# Side-chain swaps at an antibody interface with a putative plasmid stabilisation protein

The target is a putative plasmid stabilisation system protein from Acetobacteraceae. Its site comprises a cluster of arginines, a largely hydrophobic patch formed by strands and a C-terminal helix, and a neighbouring loop. The binder is an antibody Fv. All structures and changes in binding described here come from computation, and none is an experimental result.

Target sequence: MELIYEPAALRDLKGLPKADAKRIMEALRLVVDRYPQRQSFVTEMQGAPGYWRLRKGDWRAIYRQTGTTIEVIRIGKRGEIYE

Starting design: VH: QVQLVQSGAEVKKPGASVKVSCKASGYTFTEYYIHWVRQAPGQGLEWMGYIDPDSGKTKYHQNFKDRVTMTRDTSISTAYMELSRLRSDDTAVYYCARPLDPDVTKEGFEYWGQGTTVTVSS VL: DIVMSQSPSSLSASVGDRVTITCKSSQSIFLSSINVYLLAWYQQKPGKSPKLLIYWAKTRVSGVPDRFSGSGSGTDFTLTISSLQPEDFATYYCQQLYRGSTFGQGTKLEIK

Co-folded model of the target and the binder:
């Protein structure tokens, strides 16, 4: 299982407090390392098949899962992540 | 059980202001945006704007930007919409509404208040 | 504003009919980050608040009967009621949520 960050997600990470960025990256790593075990902090988006939302505190990440790849699309606070 | 309960009907003269309240219950008030939508008699729905109850941040539709103020009091789980310099064409039912998902402001509004009728007449 | 144009403005139909209502946006409402159209459909009965039926063009809200379905792409969207029931006579609105929000002008569905 491969973890990829899209350019927009990398830019989003640079805008976060360092500790929060680390916490989200570790959570995403856990999703990959424990695959196919579903983690309690992720939910598949009902209206967008193959797209997942990760929640840690006030922070969110959207990723797409295809085959052996998890591709992180955006990272941000709730509401802002869909802008 | 999610519920949005609005203040009662108002009758105002042109030039006055009105402040409508929307008390939320059955969920964590600060987790969801509150939107305001109005409907003139026999007409369609018109979006006015939103407030994020956590931060107090607002976004207003351009048609209301100069006359509307949206606020909240988190201690009583209540959102407010104030419209100033009222005109007769502000006569409408005013609704507060909550989005379906706490994380997304773009899925549509699953819960609505019962509506508040505001009548502006000379 | 993104203008949402509904058609027809009204229609009459009988119980059991298949009904189609269309909504057209003046510009794209596609959110590429999660590959969805930011469009919702509502039902409103006289004197009542609107009821959300469908979001992101085609995702039915939990508890909404499966006779309601949404479809569309580009700027053209449809709400379909596959077999009209007596309780479905109402006014229907589409809504875009891509840039702020705007509603269509509504479609009144009346009993024939």
């Amino acid at each position: 299982m491969e973890l990829i960050y899209e350019p927009a997600a990398l830019r989003d990470l640079k805008g976060l407090p360092k500790a929060d960025a680390k916490r989200i990256m570790e959570a995403l790593r856990l999703v990959v390392d424990r695959y196919p075990q579903r983690q309690s902090f992720v939910t598949e988006m009902q209206g967008a098949p193959g797209y997942w939302r990760l929640r840690k505190g006030d922070w969110r990440a959207i990723y797409r899962q295809t085959g052996t790849t998890i591709e992180v699309i955006r990272i941000g606070k709730r509401g802002e992540i869909y802008e | 059980q999610v519920q949005l309960v609005q203040s009662g009907a108002e009758v105002k003269k042109p030039g006055a202001s009105v402040k409508v309240s929307c008390k939320a219950s059955g969920y964590t008030f600060t987790e969801y945006y509150i939107h305001w939508v109005r409907q003139a008699p026999g007409q369609g729905l018109e979006w006015m704007g939103y407030i994020d109850p956590d931060s107090g941040k607002t976004k207003y539709h351009q048609n209301f930007k100069d006359r509307v103020t949206m606020t909240r009091d988190t201690s009583i789980s209540t959102a407010y919409m104030e419209l100033s310099r009222l005109r007769s064409d502000d006569t409408a039912v005013y609704y507060c509404a909550r989005p379906l998902d706490p994380d997304v402001t773009k899925e549509g509004f699953e819960y609505w208040g019962q509506g508040t009728t505001v009548t502006v007449s000379s | 504003d993104i203008v949402m144009s509904q058609s027809p403005s009204s229609l009459s139909a009988s119980v059991g009919d298949r009904v189609t209502i269309t909504c057209k946006s003046s510009q794209s409402i596609f959110l590429s980050s999660i590959n969805v159209y930011l469009l919702a459909w509502y039902q409103q009965k006289p004197g009542k608040s609107p009821k959300l039926l469908i979001y992101w063009a085609k995702t039915r809200v939990s508890g909404v009967p499966d006779r309601f379905s949404g479809s569309g792409s580009g700027t053209d969207f449809t709400l379909t009621i596959s077999s009209l029931q007596p309780e479905d006579f109402a006014t229907y609105y589409c809504q875009q949520l891509y840039r702020g929000s705007t509603f269509g002008q509504g479609t009144k569905l009346e009993i024939k």

Residues are numbered sequentially along each chain, and binder residues are marked heavy or light. At the start, heavy Asp52, Asp101 and Asp103 pair with target arginines. Light Ile34 lies against target Met45, Tyr51, Ile62 and Tyr82, while light Trp56 and Thr59 cover target Gly47. Each mutant is compared with the baseline, the best design up to that point.

## The arginine cluster and its surroundings

Heavy Asp103Gly leaves predicted affinity about the same. The aspartate forms salt bridges with target Arg53, Arg55 and Arg60, whereas glycine keeps only the main-chain hydrogen bond to target Gly79. New packing, of heavy Tyr33 against target Gly79 and heavy Asp101 against target Arg53, may compensate. The swap is not carried forward.

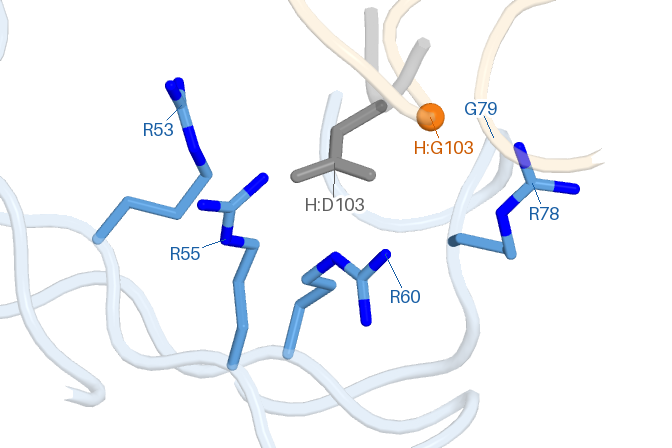
Heavy Asp103Gly, with the old side chain in gray, the new residue in orange and target Arg53, Arg55, Arg60, Arg78 and Gly79 in blue. Here and below, any dashes link polar atoms that lie close in one sampled model; some don't hold up in repeat predictions, and the text doesn't count them.

Heavy Asp101Glu with light Ile34Gly is predicted to diminish binding greatly. The mutant has no reliable modelled position on the target, so its contacts are unknown. Glutamate lengthens the side chain that pairs with target Arg53, and glycine removes the one that covers the hydrophobic patch. Either could be responsible.

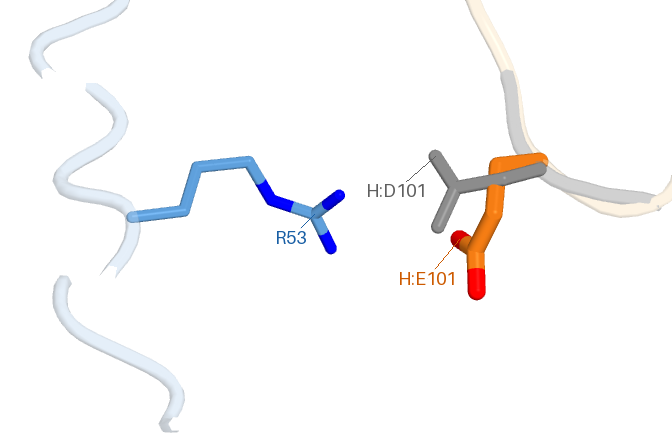
Heavy Asp101Glu beside target Arg53, with the mutant superimposed on the earlier design's pose.

With heavy Tyr32Ala and light Ser33Gly, the modelled interface is essentially unchanged in quality, and the baseline stays. Both residues are peripheral: the tyrosine only grazes target Arg78, and light position 33 brushes target Tyr51 and Ile73 before and after. Heavy Glu31 gains a salt bridge to target Arg55, while light Ile34 loses contact with target Met45.

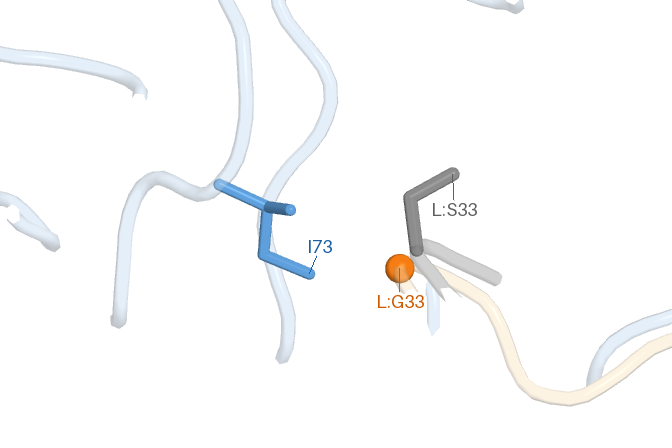
Light Ser33Gly near target Ile73.

When heavy Asp103Ser is combined with heavy Thr105Arg, predicted affinity decreases sharply. No dependable complex emerges. The swaps remove a negative charge from the arginine cluster and add a positive one close by, where threonine skims target Gly79 and Glu83. Charge repulsion is plausible, although the two effects cannot be separated.

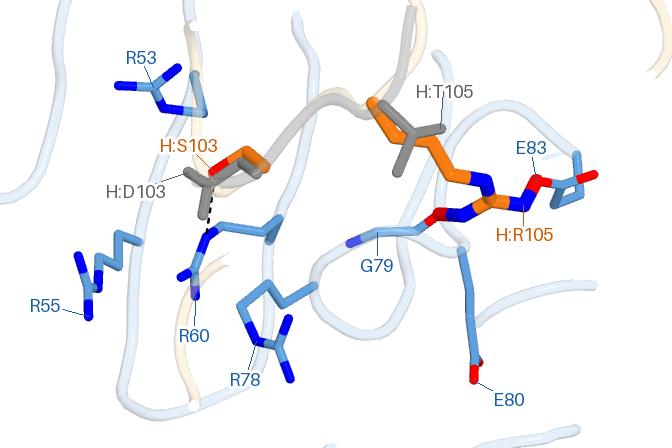
Heavy Asp103Ser and Thr105Arg with target Arg53, Arg55, Arg60, Arg78, Gly79, Glu80 and Glu83.

## Light CDR1 and the tip of heavy CDR3

Light Ser33Leu is predicted to boost binding. Serine hardly reaches target Tyr51 and Ile73, but leucine settles against target Ile62, Ile73, Arg74 and Tyr82. The larger, nonpolar side chain probably buries hydrophobic surface that serine and glycine leave uncovered. This mutant becomes the baseline.

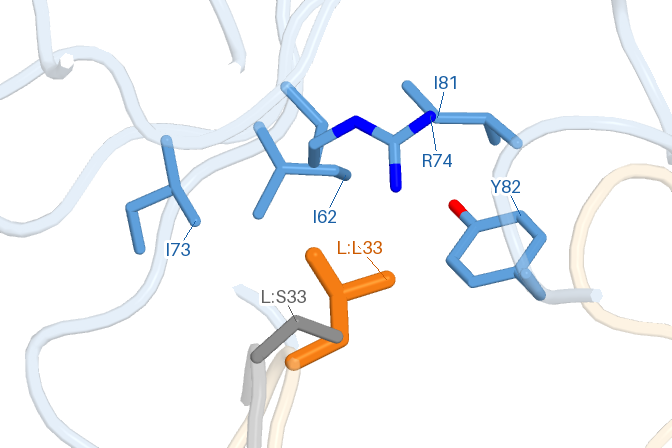
Light Ser33Leu with target Ile62, Ile73, Arg74, Ile81 and Tyr82.

With heavy Glu31Asp and heavy Asp103Ser, the modelled interface deteriorates markedly. Heavy position 31 keeps its backbone hydrogen bond to target Arg78. Serine, however, gives up the salt bridges to target Arg53, Arg55 and Arg60 and lies against target Tyr82, and light Asn35 leaves target Tyr51. The contacts point toward heavy position 103, though lost charge cannot be the whole explanation, since glycine is tolerated there in the starting design.

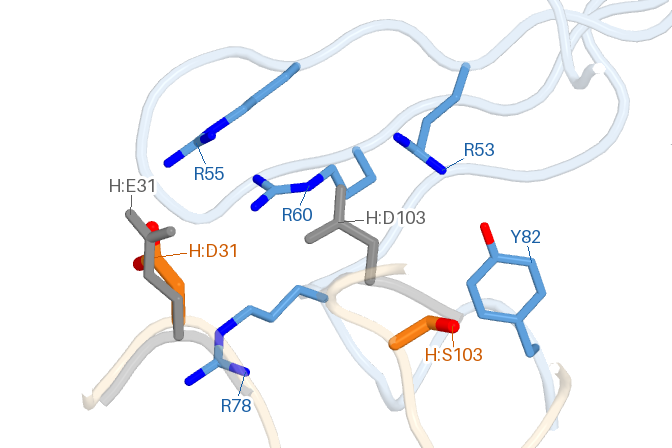
Heavy Asp103Ser and Glu31Asp with target Arg53, Arg55, Arg60, Arg78 and Tyr82.

For light Leu33Gly with light Trp56His, predicted affinity decreases. Glycine forfeits the leucine's fit against target Ile62, Ile73, Arg74 and Tyr82. Histidine stays on target Gly47 and adds a hydrogen bond to its backbone. The vacated patch is the more visible loss, but the smaller ring may also contribute.

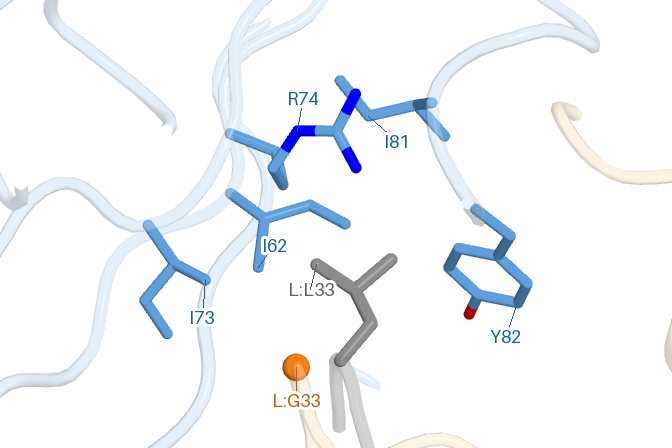
Light Leu33Gly with target Ile62, Ile73, Arg74, Ile81 and Tyr82.

Heavy Asp103Tyr with light Leu31Val is predicted to diminish binding severely. This mutant cannot be placed on the target with any certainty. In the baseline, light Leu31 has only glancing contact with target Tyr82, so the likelier cause is a bulky, neutral ring replacing a compact carboxylate among the target's arginines.

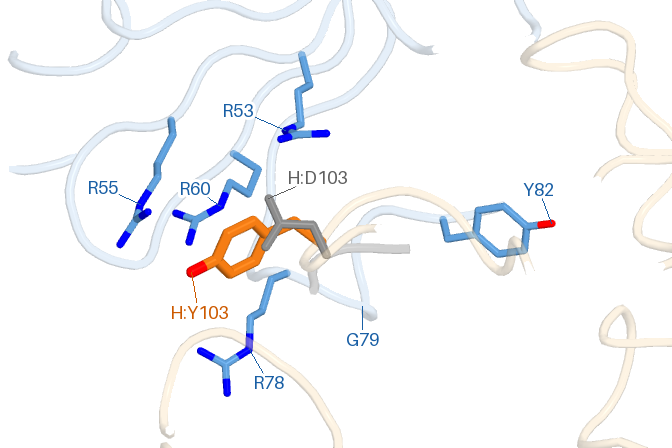
Heavy Asp103Tyr with target Arg53, Arg55, Arg60, Arg78, Gly79 and Tyr82.

After heavy Val104Ser and light Leu33Ser, predicted affinity holds roughly steady, and the baseline is retained. Heavy Ser104 meets target Tyr82 as valine does, while light Ser33 withdraws from the hydrophobic patch. That loss may be offset by a new salt bridge from heavy Lys57 to target Glu80, and by light Leu31 and Ile34 closing on target Tyr82 and Ile62, respectively.

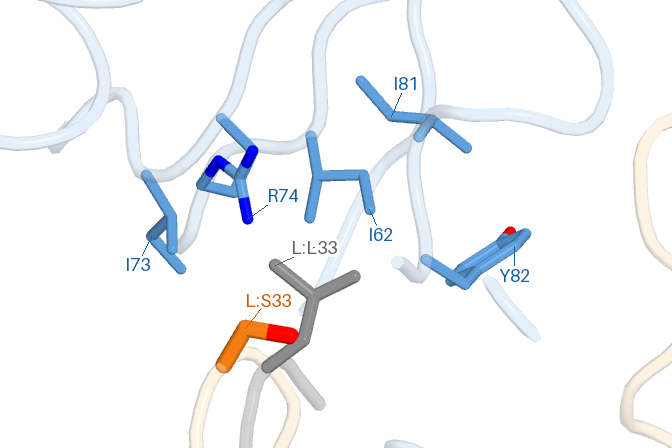
Light Leu33Ser with target Ile62, Ile73, Arg74, Ile81 and Tyr82.

## The target's Met45 to Ala48 loop and nearby contacts

With heavy Val104Asp and light Trp56Tyr, the modelled interface improves. Tyrosine covers target Gly47 as tryptophan does, a flat ring suiting the exposed backbone of a glycine. Aspartate largely releases target Tyr82, and heavy Thr105 now rests against both that residue and target Met45. Heavy Thr30 loses its backbone hydrogen bond to target Arg78. The rearranged packing may explain the gain, but neither swap can be credited alone. Both enter the baseline.

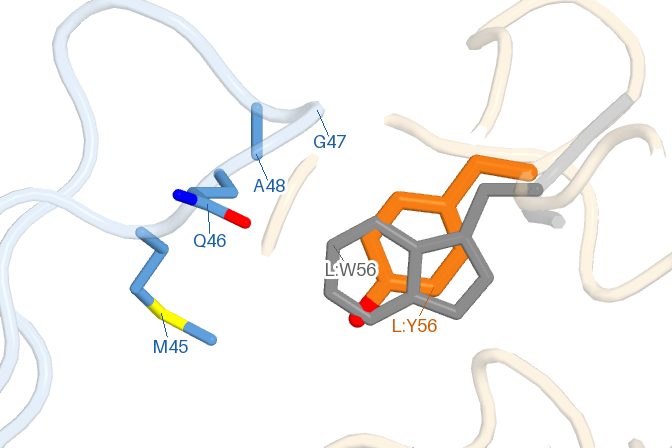
Light Trp56Tyr with target Met45, Gln46, Gly47 and Ala48.

When heavy Asp54Ala accompanies heavy Thr105Pro, predicted affinity increases. Heavy position 54 makes no persistent target contact in either form. Proline keeps the threonine's contacts with target Met45 and Tyr82, and heavy Lys59 gains a salt bridge to target Glu83. A nonpolar ring that stiffens the loop could suit this spot, although an indirect effect of the alanine is also possible. Both swaps are carried forward.

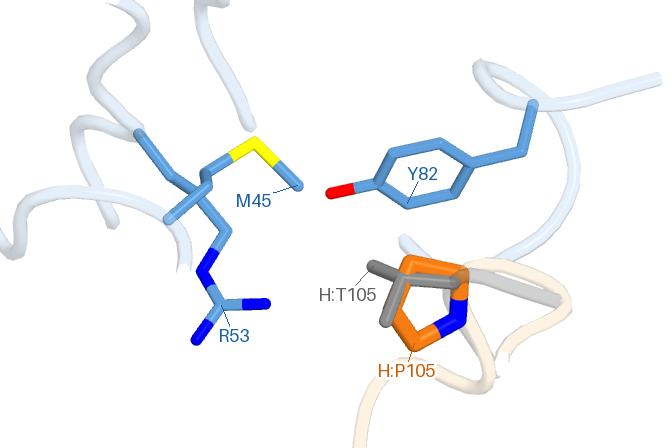
Heavy Thr105Pro with target Met45, Arg53 and Tyr82.

Heavy Asp52Gln with light Ile34Arg is predicted to diminish binding greatly. The bound arrangement is too uncertain to interpret. Glutamine removes the charge that pairs with target Arg78, and arginine brings a long, charged side chain to where isoleucine nestles among target Met45, Ala48 and Tyr51. Both are plausible mismatches.

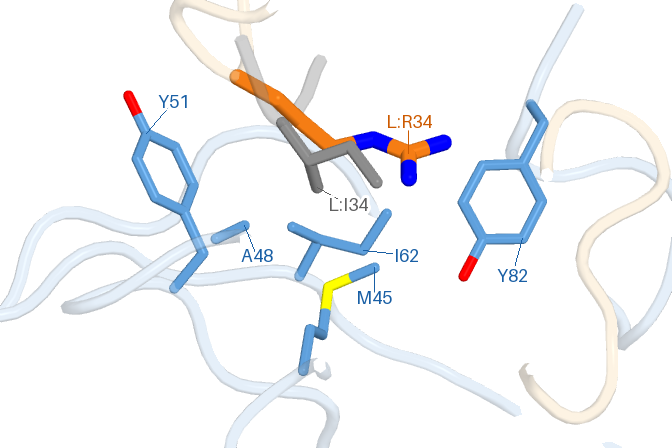
Light Ile34Arg with target Met45, Ala48, Tyr51, Ile62 and Tyr82.

With the framework swap light Tyr55Arg, predicted affinity decreases. Tyrosine leans on target Gln46, and arginine reaches both that residue and target Gly47, so the contacts do not explain the decline. A flexible cation may simply be less suitable than a rigid ring near an arginine-rich site.

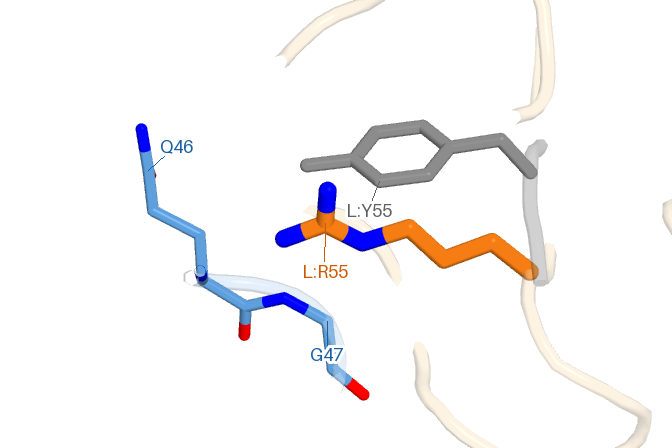
Light Tyr55Arg with target Gln46 and Gly47.

In the mutant carrying light Tyr55His and light Thr59Tyr, the modelled interface deteriorates. Histidine exchanges packing against target Gln46 for a hydrogen bond to its backbone, and the new tyrosine spans target Gln46 and Gly47. Heavy Leu100 and Asp101 also engage target Gln46. However, heavy Tyr33 and Pro102 lose target Arg78, and heavy Lys59 loses target Glu83, suggesting that added contact with this loop comes at a cost elsewhere.

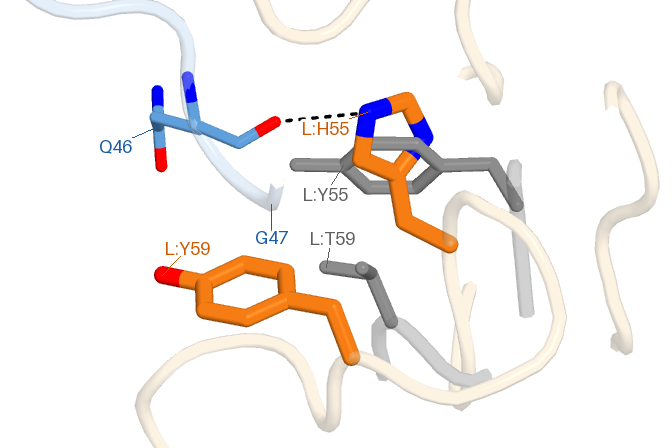
Light Thr59Tyr and Tyr55His with target Gln46 and Gly47.

## Heavy CDR3 and the adjoining light-chain loops

Heavy Pro102Gly is predicted to diminish binding. The backbone hydrogen bond to target Arg78 survives, but neighbouring contacts shift. Heavy Asp103 gains a main-chain bond to target Gly79, heavy Asp104 replaces heavy Pro105 against target Tyr82, and heavy Lys59 parts from target Glu83. Proline probably helps hold a loop shape that glycine lets relax.

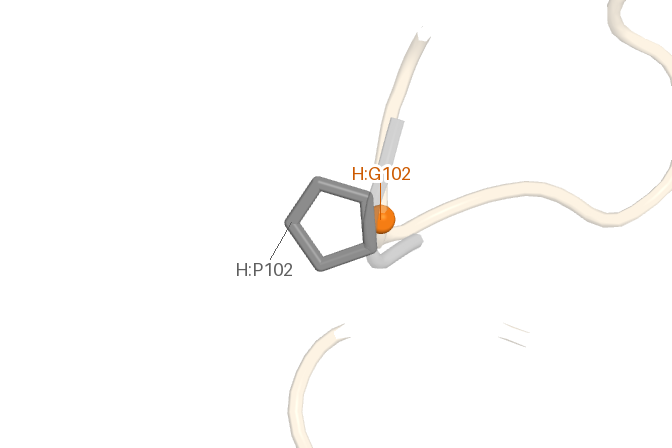
Heavy Pro102Gly, with no target residue near enough to be drawn.

With heavy Asp103Ile, predicted affinity decreases steeply. Isoleucine still lies against target Arg53, Arg60 and Arg78 but cannot form the salt bridges that aspartate makes with them in this baseline. Heavy Tyr33 and Pro102 also lose target Arg78. A neutral side chain may crowd the arginines without balancing their charge, whereas glycine, tolerated earlier, could leave room for water or backbone adjustment.

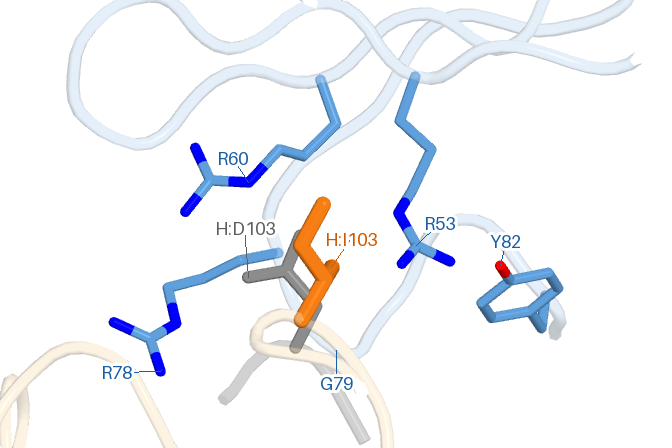
Heavy Asp103Ile with target Arg53, Arg60, Arg78, Gly79 and Tyr82.

When heavy Glu107Pro is paired with light Tyr56Thr, the modelled interface deteriorates. Proline loses the glutamate's faint contact with target Gln46, while threonine stays on target Gly47 and hydrogen-bonds to its backbone. Heavy Pro102 switches from target Arg78 to Arg53, and heavy Tyr33 and Lys59 lose their target partners. A distorted heavy loop or the missing aromatic ring could each account for the result.

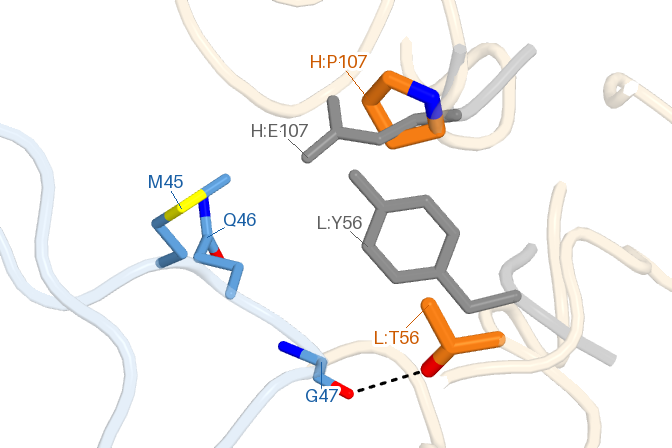
Light Tyr56Thr and heavy Glu107Pro with target Met45, Gln46 and Gly47.

Heavy Gly108Ala with light Leu33Ile is predicted to diminish binding substantially. Isoleucine, which branches nearer the backbone, keeps target Ile73, Arg74 and Tyr82 but misses target Ile62 and Ile81. Heavy position 108 has no lasting target contact either way, though an added methyl group could reshape the loop. Heavy Asp101 trades its salt bridge with target Arg53 for hydrogen bonds to target Gln46. The share of each swap is unresolved.

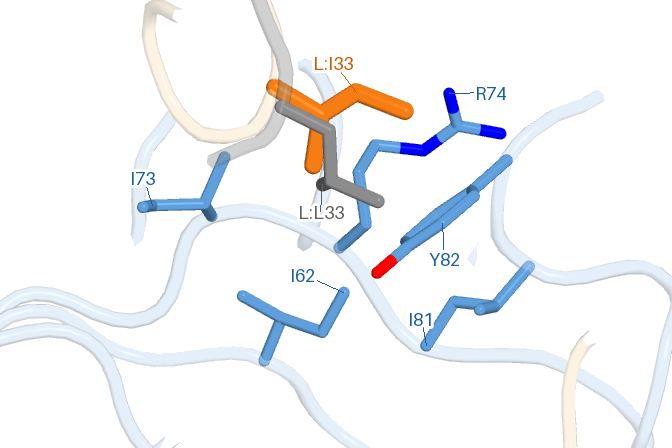
Light Leu33Ile with target Ile62, Ile73, Arg74, Ile81 and Tyr82.

## The interface as a whole

The best design overall carries heavy Asp54Ala, Val104Asp and Thr105Pro with light Ser33Leu and Trp56Tyr. Its predicted binding is far better than that of the starting design, and its interface is modelled with confidence.

Final design: VH: QVQLVQSGAEVKKPGASVKVSCKASGYTFTEYYIHWVRQAPGQGLEWMGYIDPASGKTKYHQNFKDRVTMTRDTSISTAYMELSRLRSDDTAVYYCARPLDPDDPKEGFEYWGQGTTVTVSS VL: DIVMSQSPSSLSASVGDRVTITCKSSQSIFLSLINVYLLAWYQQKPGKSPKLLIYYAKTRVSGVPDRFSGSGSGTDFTLTISSLQPEDFATYYCQQLYRGSTFGQGTKLEIK

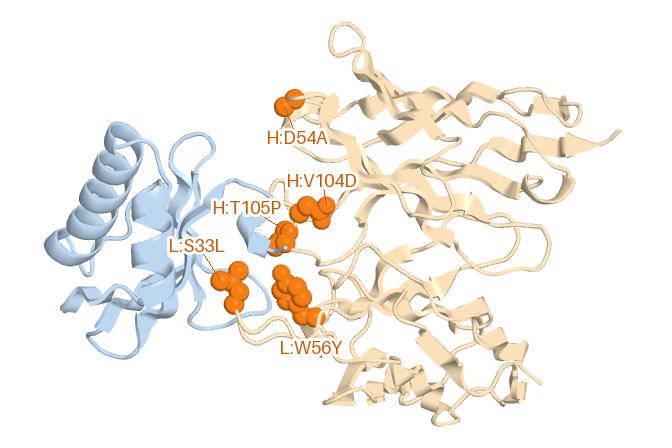
The whole final complex, with the target in pale blue, the binder in pale orange and side chains that differ from the start as orange spheres.

At the arginine cluster, the predictions favor short acidic side chains: heavy Asp52 for target Arg78, heavy Asp101 for target Arg53, and heavy Asp103 among target Arg53, Arg60 and Arg78. Heavy Tyr33 and the backbones of heavy Glu31 and Pro102 also hold target Arg78, while heavy Lys59 and Lys106 pair with target Glu83.

On the hydrophobic patch, they favor well-fitted nonpolar residues: leucine at light 33, isoleucine at light 34 and proline at heavy 105. Along target Gln46 and Gly47, the preferred combination is tyrosine at light 55 and 56 with a small threonine at light 59.

The clearest things to avoid, each predicted from a single swap, are isoleucine at heavy 103, glycine at heavy 102 and arginine at light 55. Paired swaps also caution against serine or tyrosine at heavy 103, glycine or arginine at light 34, and extra contact with target Gln46 gained at the expense of the charged pairs.